Engineer: The binder covers a patch of loops, helix ends and strand on a bacterial HTH HARE-type domain-containing protein.

The target's sequence is: MYAKTEAAYLILKDYKKPLHVREIIRIALANGMFETKGKTPELSLSASIYSENKLRTQKGESLRFCRIGKETWGLIEWGLEPIKPKVSKWVRRG

The starting binder, a nanobody, is: QVQLQESGGGLVQPGGSLRLSCAASGTIISNHYMGWYRQAPGKERELVASINEADVTWYAESVEGRFTISRDNVKNTLYLQMNSLKPEDTAMYYCRDGKTRSWGQGTQVTVSS

How do they meet?

Analyst: Every structure and every effect on binding here is a model's computed judgment, not a measurement. Numbering is sequential along each chain, without an antibody scheme. The binder's CDR1 and CDR2 loops meet target Lys16, Lys17 and Pro18, with target Ile68 alongside. CDR1, CDR3 and the framework cover a second stretch, from target Trp78 to Ile83.

Engineer: The first edit to the binder is tyrosine 33 to aspartate, in CDR1. The tyrosine hydrogen-bonds to the backbone of target Lys16 and rests on target Trp78 and Leu80. Would you keep this mutant or drop it?

Analyst: Drop it; predicted binding suffers. The mutant cannot be placed reliably, probably because a small charged group is a poor cover for two hydrophobic residues.

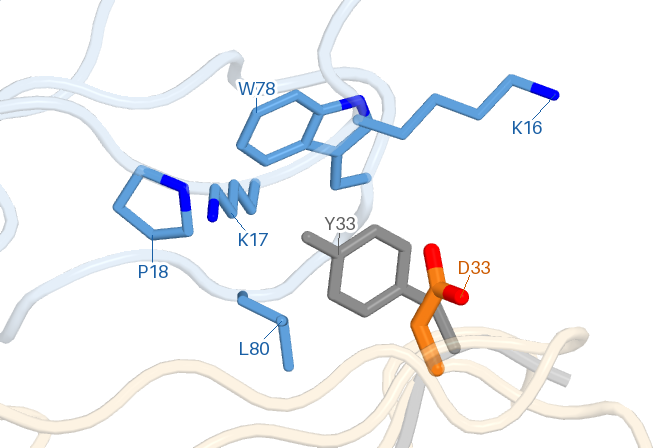
Tyrosine 33 (gray) to aspartate (orange), with target Lys16, Trp78 and Leu80 in blue. The close-ups each come from a single predicted structure, whose polar contacts are dashed; only those that persist from model to model count as bonds in the text.

Engineer: Take tyrosine 33 to phenylalanine together with alanine 54 to aspartate, in CDR2, where the alanine has no lasting contact. Is this a poorer binder than the start?

Analyst: No, it is predicted to be better, and it becomes the parent sequence, the base for further edits. Phe33 gives up the hydrogen bond but lies against target Lys16, Trp78 and Leu80. Asp54 forms a salt bridge with that lysine, and binder Arg101 gains a hydrogen bond to the backbone of target Ile76. Either edit could be responsible.

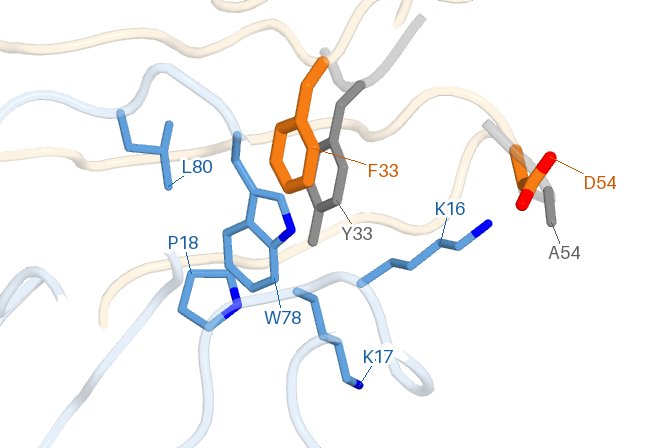
Tyrosine 33 to phenylalanine and alanine 54 to aspartate, with target Lys16, Trp78 and Leu80.

Engineer: In CDR3, Gly98 grazes target Trp78 and Gly79. Does glycine 98 to serine help or hurt?

Analyst: It hurts in the prediction. Serine hydrogen-bonds to the backbone of target Gly79, but binder Phe33 loses target Lys16 and binder Arg101 loses target Ile76. Making room for a side chain may displace them.

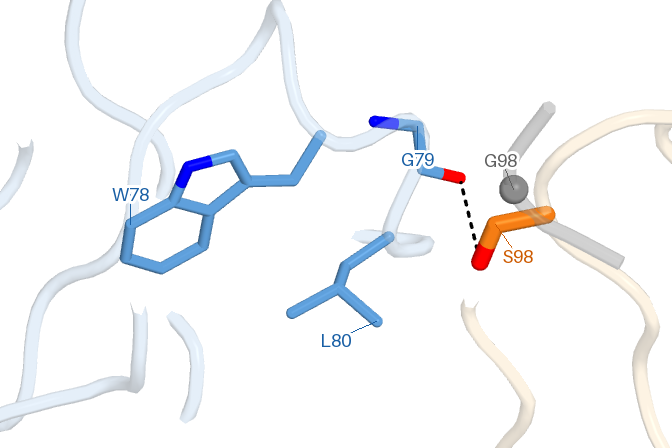
Glycine 98 to serine, with target Trp78, Gly79 and Leu80.

Engineer: CDR3's Arg96 hydrogen-bonds to the backbone of target Gly79 and pairs with target Glu81. Is arginine 96 to phenylalanine a gain, a loss or neutral?

Analyst: A large predicted loss, with no dependable placement on the target. The likely reason is that the ring supplies neither a hydrogen bond donor nor a positive charge.

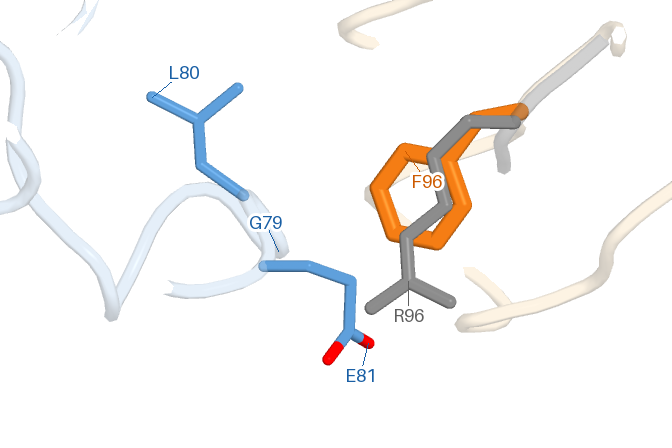
Arginine 96 to phenylalanine, with target Gly79, Leu80 and Glu81.

Engineer: Now glutamate 53 to aspartate, in CDR2, with glycine 98 to arginine. The glutamate forms a salt bridge with target Lys16, and the glycine skims target Trp78 and Gly79. Is binding preserved?

Analyst: No, it is predicted to fall sharply, and no trustworthy arrangement emerges. Arginine may crowd the target loop, though this pair alone cannot assign blame.

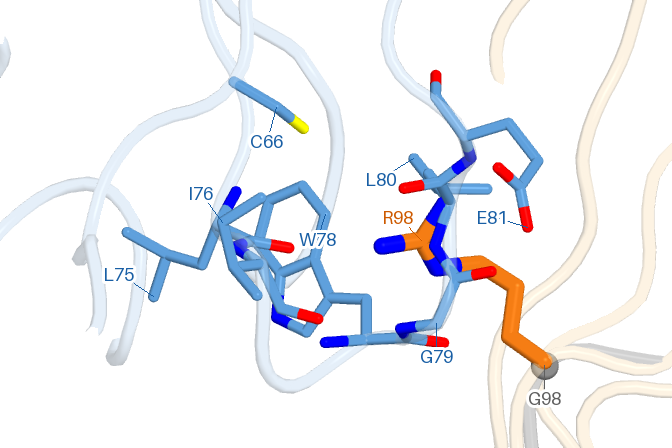
Glycine 98 to arginine, laid onto the parent's pose, with target Trp78, Gly79 and Leu80.

Engineer: Binder Phe33 lies against target Lys16, Trp78 and Leu80. Would you keep phenylalanine 33 to leucine?

Analyst: Drop it; modelled binding suffers badly, and the binder's position becomes uncertain. Leucine is hydrophobic too, so the ring's broad, flat shape seems to matter.

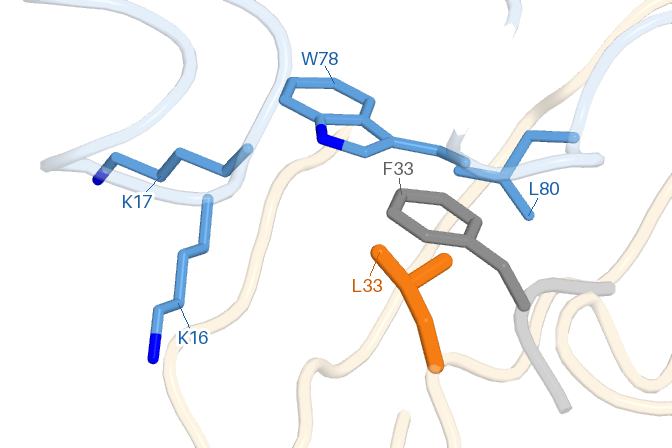
Phenylalanine 33 to leucine, with target Lys16, Trp78 and Leu80.

Engineer: Ile28, in CDR1, has no consistent contact with the target. Does isoleucine 28 to threonine make a poorer binder?

Analyst: No, a better one by prediction, and this mutant becomes the parent sequence. Threonine makes no consistent contact either, so the contacts don't explain the gain.

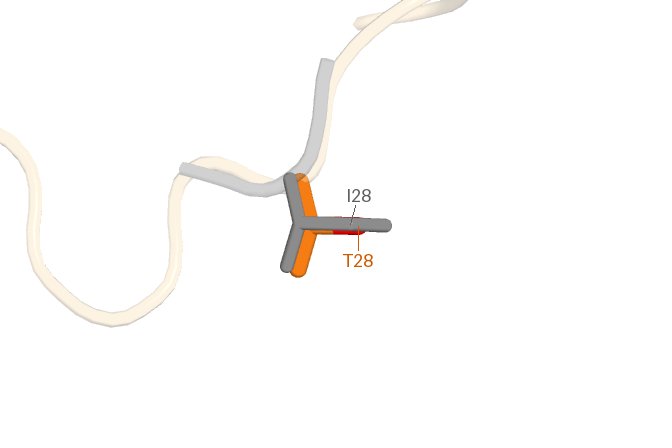
Isoleucine 28 to threonine, with no target residue near enough to draw.

Engineer: Consider arginine 96 to serine with arginine 101 to leucine, both in CDR3. Arg96 bonds to the backbone of target Gly79 and leans on target Leu80, while Arg101 brushes target Ile76, Glu77 and Gly79. Help or hurt?

Analyst: They hurt predicted binding greatly. Ser96 has no stable contact, and Leu101 rests on target Gly79. Removing two positive hydrogen bond donors probably suits this acidic stretch poorly, but their shares cannot be separated.

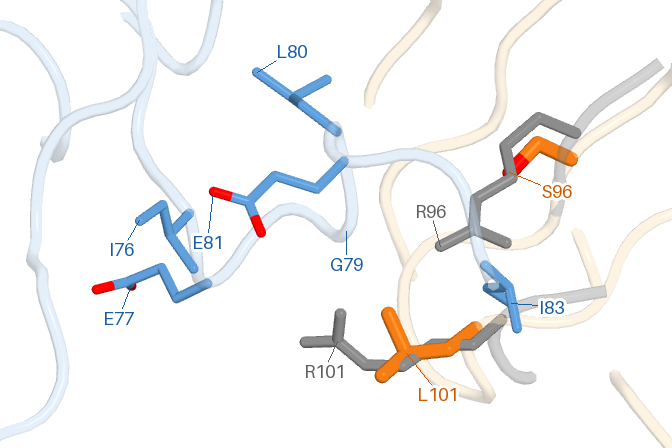
Arginine 96 to serine and arginine 101 to leucine, with target Ile76, Gly79 and Glu81.

Engineer: Phenylalanine 33 to tyrosine restores the original residue where the ring meets target Lys16, Trp78 and Leu80. How would you label it?

Analyst: A computed loss. The hydrogen bond to the backbone of target Lys16 returns in place of packing against that residue. This isolates a preference for phenylalanine, perhaps because the bond doesn't repay stripping water from the hydroxyl.

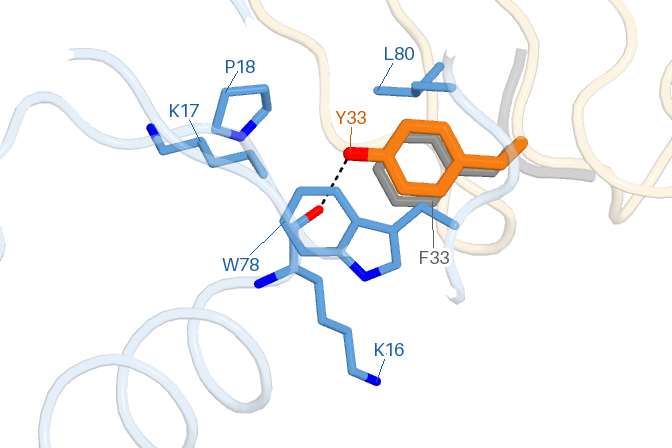
Phenylalanine 33 to tyrosine, with target Lys16, Trp78 and Leu80.

Engineer: Glycine 98 to serine comes up on the Thr28 parent sequence, where the glycine lightly touches target Trp78, Gly79 and Leu80. Is binding preserved?

Analyst: No, it is expected to be much reduced. Serine again bonds to the backbone of target Gly79, and binder Leu47, Trp58 and Arg96 add packing. Yet binder Phe33 again loses target Lys16, suggesting that the extra contacts come with a poorer fit.

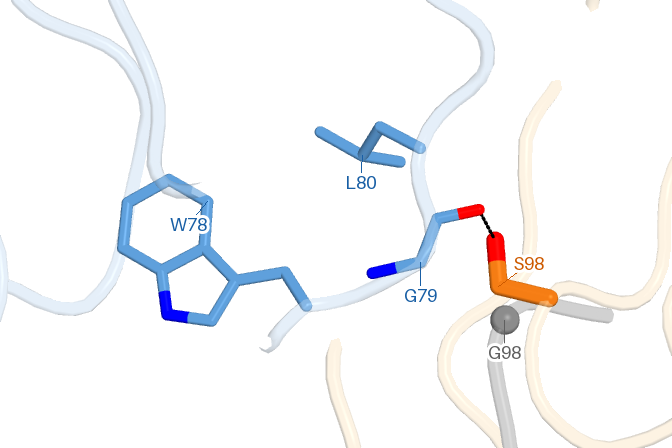
Glycine 98 to serine, with target Trp78, Gly79 and Leu80.

Engineer: Ser50, in CDR2, only just reaches target Pro18 and Leu80. Keep or drop serine 50 to histidine?

Analyst: Drop it; predicted binding suffers heavily. Histidine presses on target Leu80, the binder shifts, and its Phe33 loses target Lys16 and Leu80. The added bulk seems to lever that ring away.

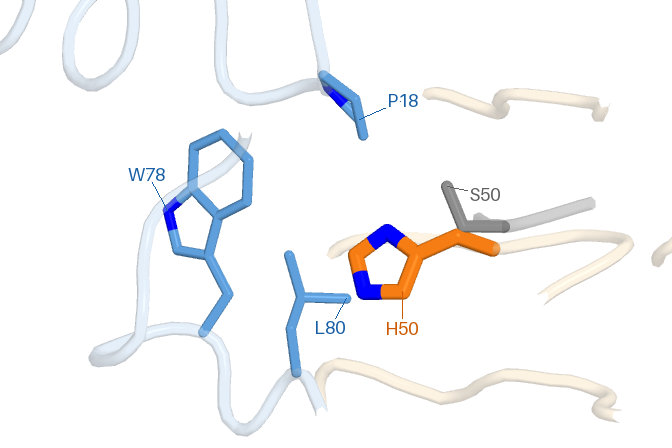
Serine 50 to histidine, with target Pro18, Trp78 and Leu80.

Engineer: Binder Glu53 pairs with target Lys16. Does glutamate 53 to glutamine give a poorer binder than the parent sequence?

Analyst: Yes, a poorer one in the model. Glutamine is similar in size but neutral, and it holds no lasting contact, which points to the charge as the useful feature.

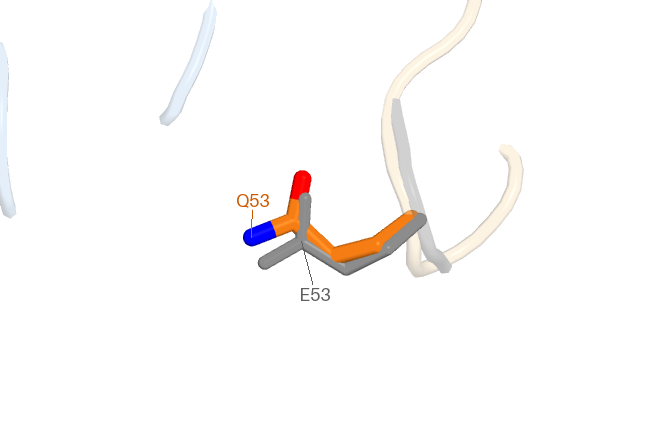
Glutamate 53 to glutamine, with the old binder laid onto the new pose and no target residue near enough to draw.

Engineer: With Thr28 present, binder Phe33 still covers target Lys16, Trp78 and Leu80. Does phenylalanine 33 to leucine help or hurt here?

Analyst: It hurts computed binding severely. Leucine retains target Trp78 and Leu80 but misses Lys16, apparently too small to span both stretches.

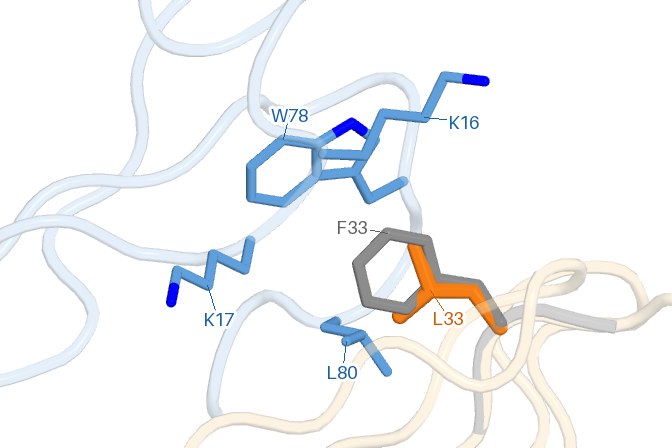
Phenylalanine 33 to leucine, with target Lys16, Trp78 and Leu80.

Engineer: Next is glutamate 53 to aspartate with tryptophan 58 to methionine, both in CDR2. The glutamate pairs with target Lys16, and the tryptophan sits on target Pro18 and Ile68. Gain, loss or neutral?

Analyst: A predicted loss. Asp53 keeps the salt bridge, and binder Glu61 gains one with target Arg22. Met58 touches target Lys17 and Pro18 but leaves Ile68. Losing the broad ring may be the cost, though two edits are in play.

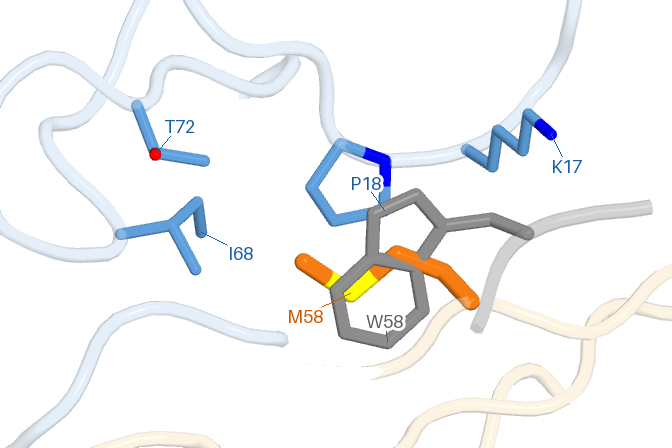
Tryptophan 58 to methionine, with target Lys17, Pro18 and Ile68.

Engineer: Serine 50 to tryptophan replaces the binder's light contact with target Pro18 and Leu80. Is binding preserved?

Analyst: No, it is reduced in the prediction. Tryptophan reaches target Lys16, Lys17, Pro18, Trp78 and Leu80, but the binder moves and its Phe33 loses target Lys16 and Leu80. Like histidine, it appears to compete with Phe33 for space.

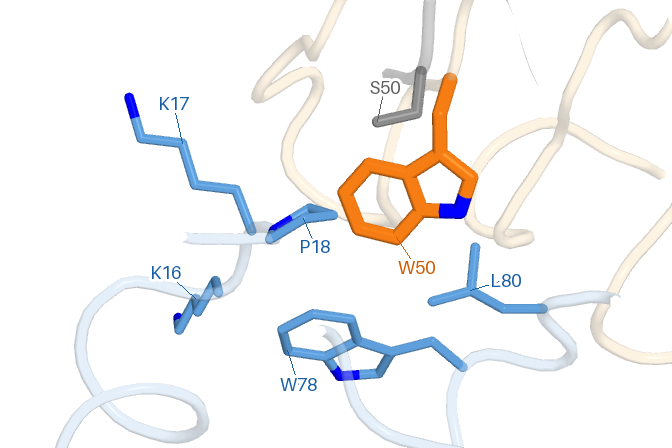
Serine 50 to tryptophan, with target Lys16, Pro18, Trp78 and Leu80.

Engineer: What about glutamate 53 to aspartate alone, at the salt bridge to target Lys16? Keep it or drop it?

Analyst: Keep it; predicted binding improves, making this the parent sequence. The bridge persists, and binder Arg101 settles against target Gly79. The shorter acid may hold its charge in place with less flexibility to lose. This also suggests that Arg98 and Met58 were the liabilities in the paired edits.

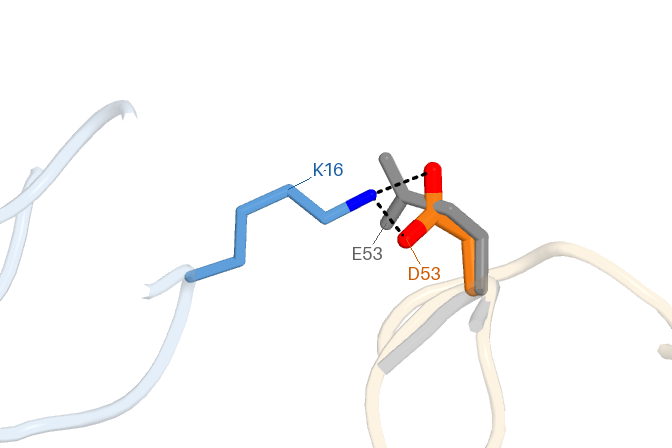
Glutamate 53 to aspartate, with target Lys16.

Engineer: Binder Trp58 covers target Pro18 and Ile68. Does tryptophan 58 to tyrosine make a poorer binder?

Analyst: Yes, it is expected to be poorer. Tyrosine keeps both contacts and adds target Thr72, so the contacts alone don't explain it. Tryptophan's larger face may bury this hydrophobic patch better.

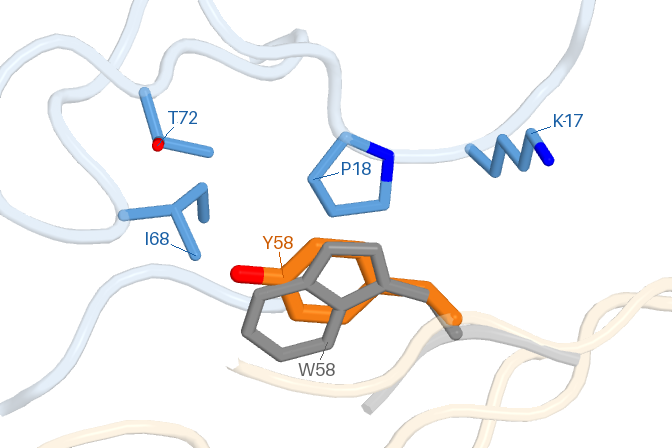
Tryptophan 58 to tyrosine, with target Pro18, Ile68 and Thr72.

Engineer: Binder Gly98 still skims target Trp78 and Gly79. Does glycine 98 to tyrosine help or hurt?

Analyst: It hurts modelled binding greatly, leaving no reliable placement. Taken with serine and arginine, this suggests the position needs glycine's tiny size or its backbone freedom.

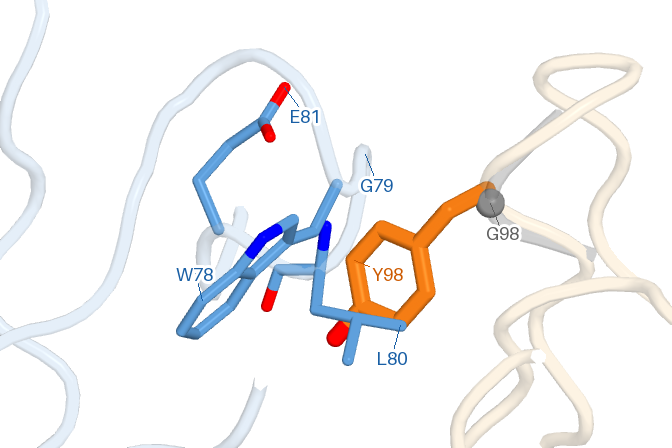
Glycine 98 to tyrosine, laid onto the parent's pose, with target Trp78, Gly79, Leu80 and Glu81.

Engineer: Binder Arg101 bonds to the backbone of target Ile76, lies on target Gly79 and pairs with target Glu81. How would you label arginine 101 to tryptophan?

Analyst: A large computed loss. Tryptophan merely brushes target Glu81, and binder Arg96 loses its own bridge to that residue. The two arginines probably work as one polar network.

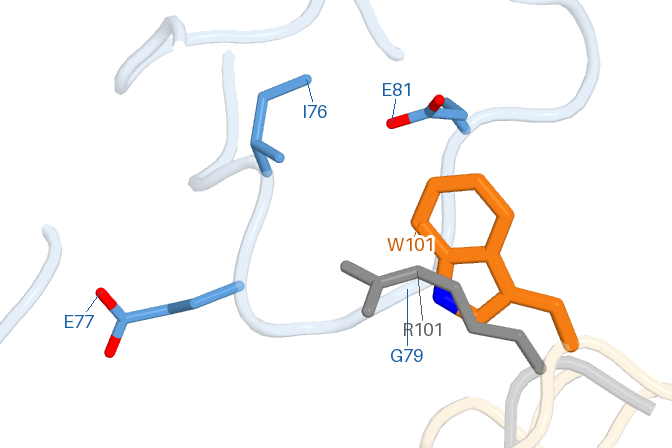
Arginine 101 to tryptophan, with target Ile76, Gly79 and Glu81.

Engineer: Which design comes out best overall?

Analyst: The one carrying isoleucine 28 to threonine, tyrosine 33 to phenylalanine, glutamate 53 to aspartate and alanine 54 to aspartate. It is predicted to bind far better than the start, with a confidently modelled interface.

Its sequence is: QVQLQESGGGLVQPGGSLRLSCAASGTTISNHFMGWYRQAPGKERELVASINDDDVTWYAESVEGRFTISRDNVKNTLYLQMNSLKPEDTAMYYCRDGKTRSWGQGTQVTVSS

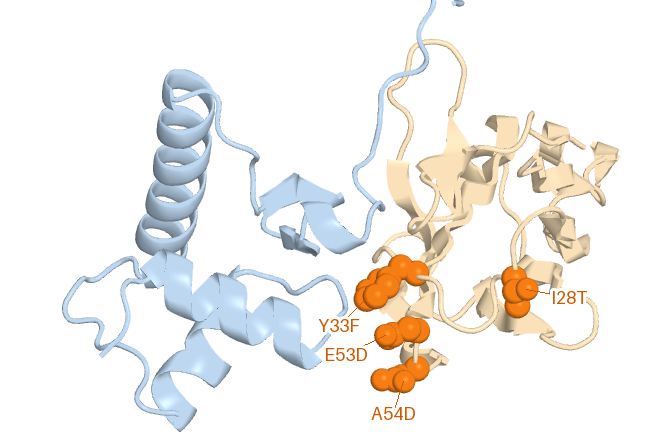
The final complex, with the target pale blue, the binder pale orange and side chains that differ from the start as orange spheres.

Engineer: So what does this target want from a binder?

Analyst: The predictions favor phenylalanine at binder position 33, spanning target Lys16, Trp78 and Leu80, and tryptophan at 58, over target Pro18 and Ile68. They favor negative charge beside target Lys16, from binder Asp53 and Asp54, although Asp54 is never tested alone. Binder Arg96 and Arg101 suit the backbone of target Gly79 and Ile76 and the charge of target Glu81. Binder Thr28 is favored for no evident reason, while binder Tyr37, Leu47, Asn52 and Val56 make contacts whose importance is untested.

The predictions disfavor any of the side chains tried at binder position 98, bulk at 50, a neutral residue at 53, smaller replacements at 33 or 58, and removal of either arginine. Added contacts do not appear to pay when they pull binder Phe33 away from target Lys16.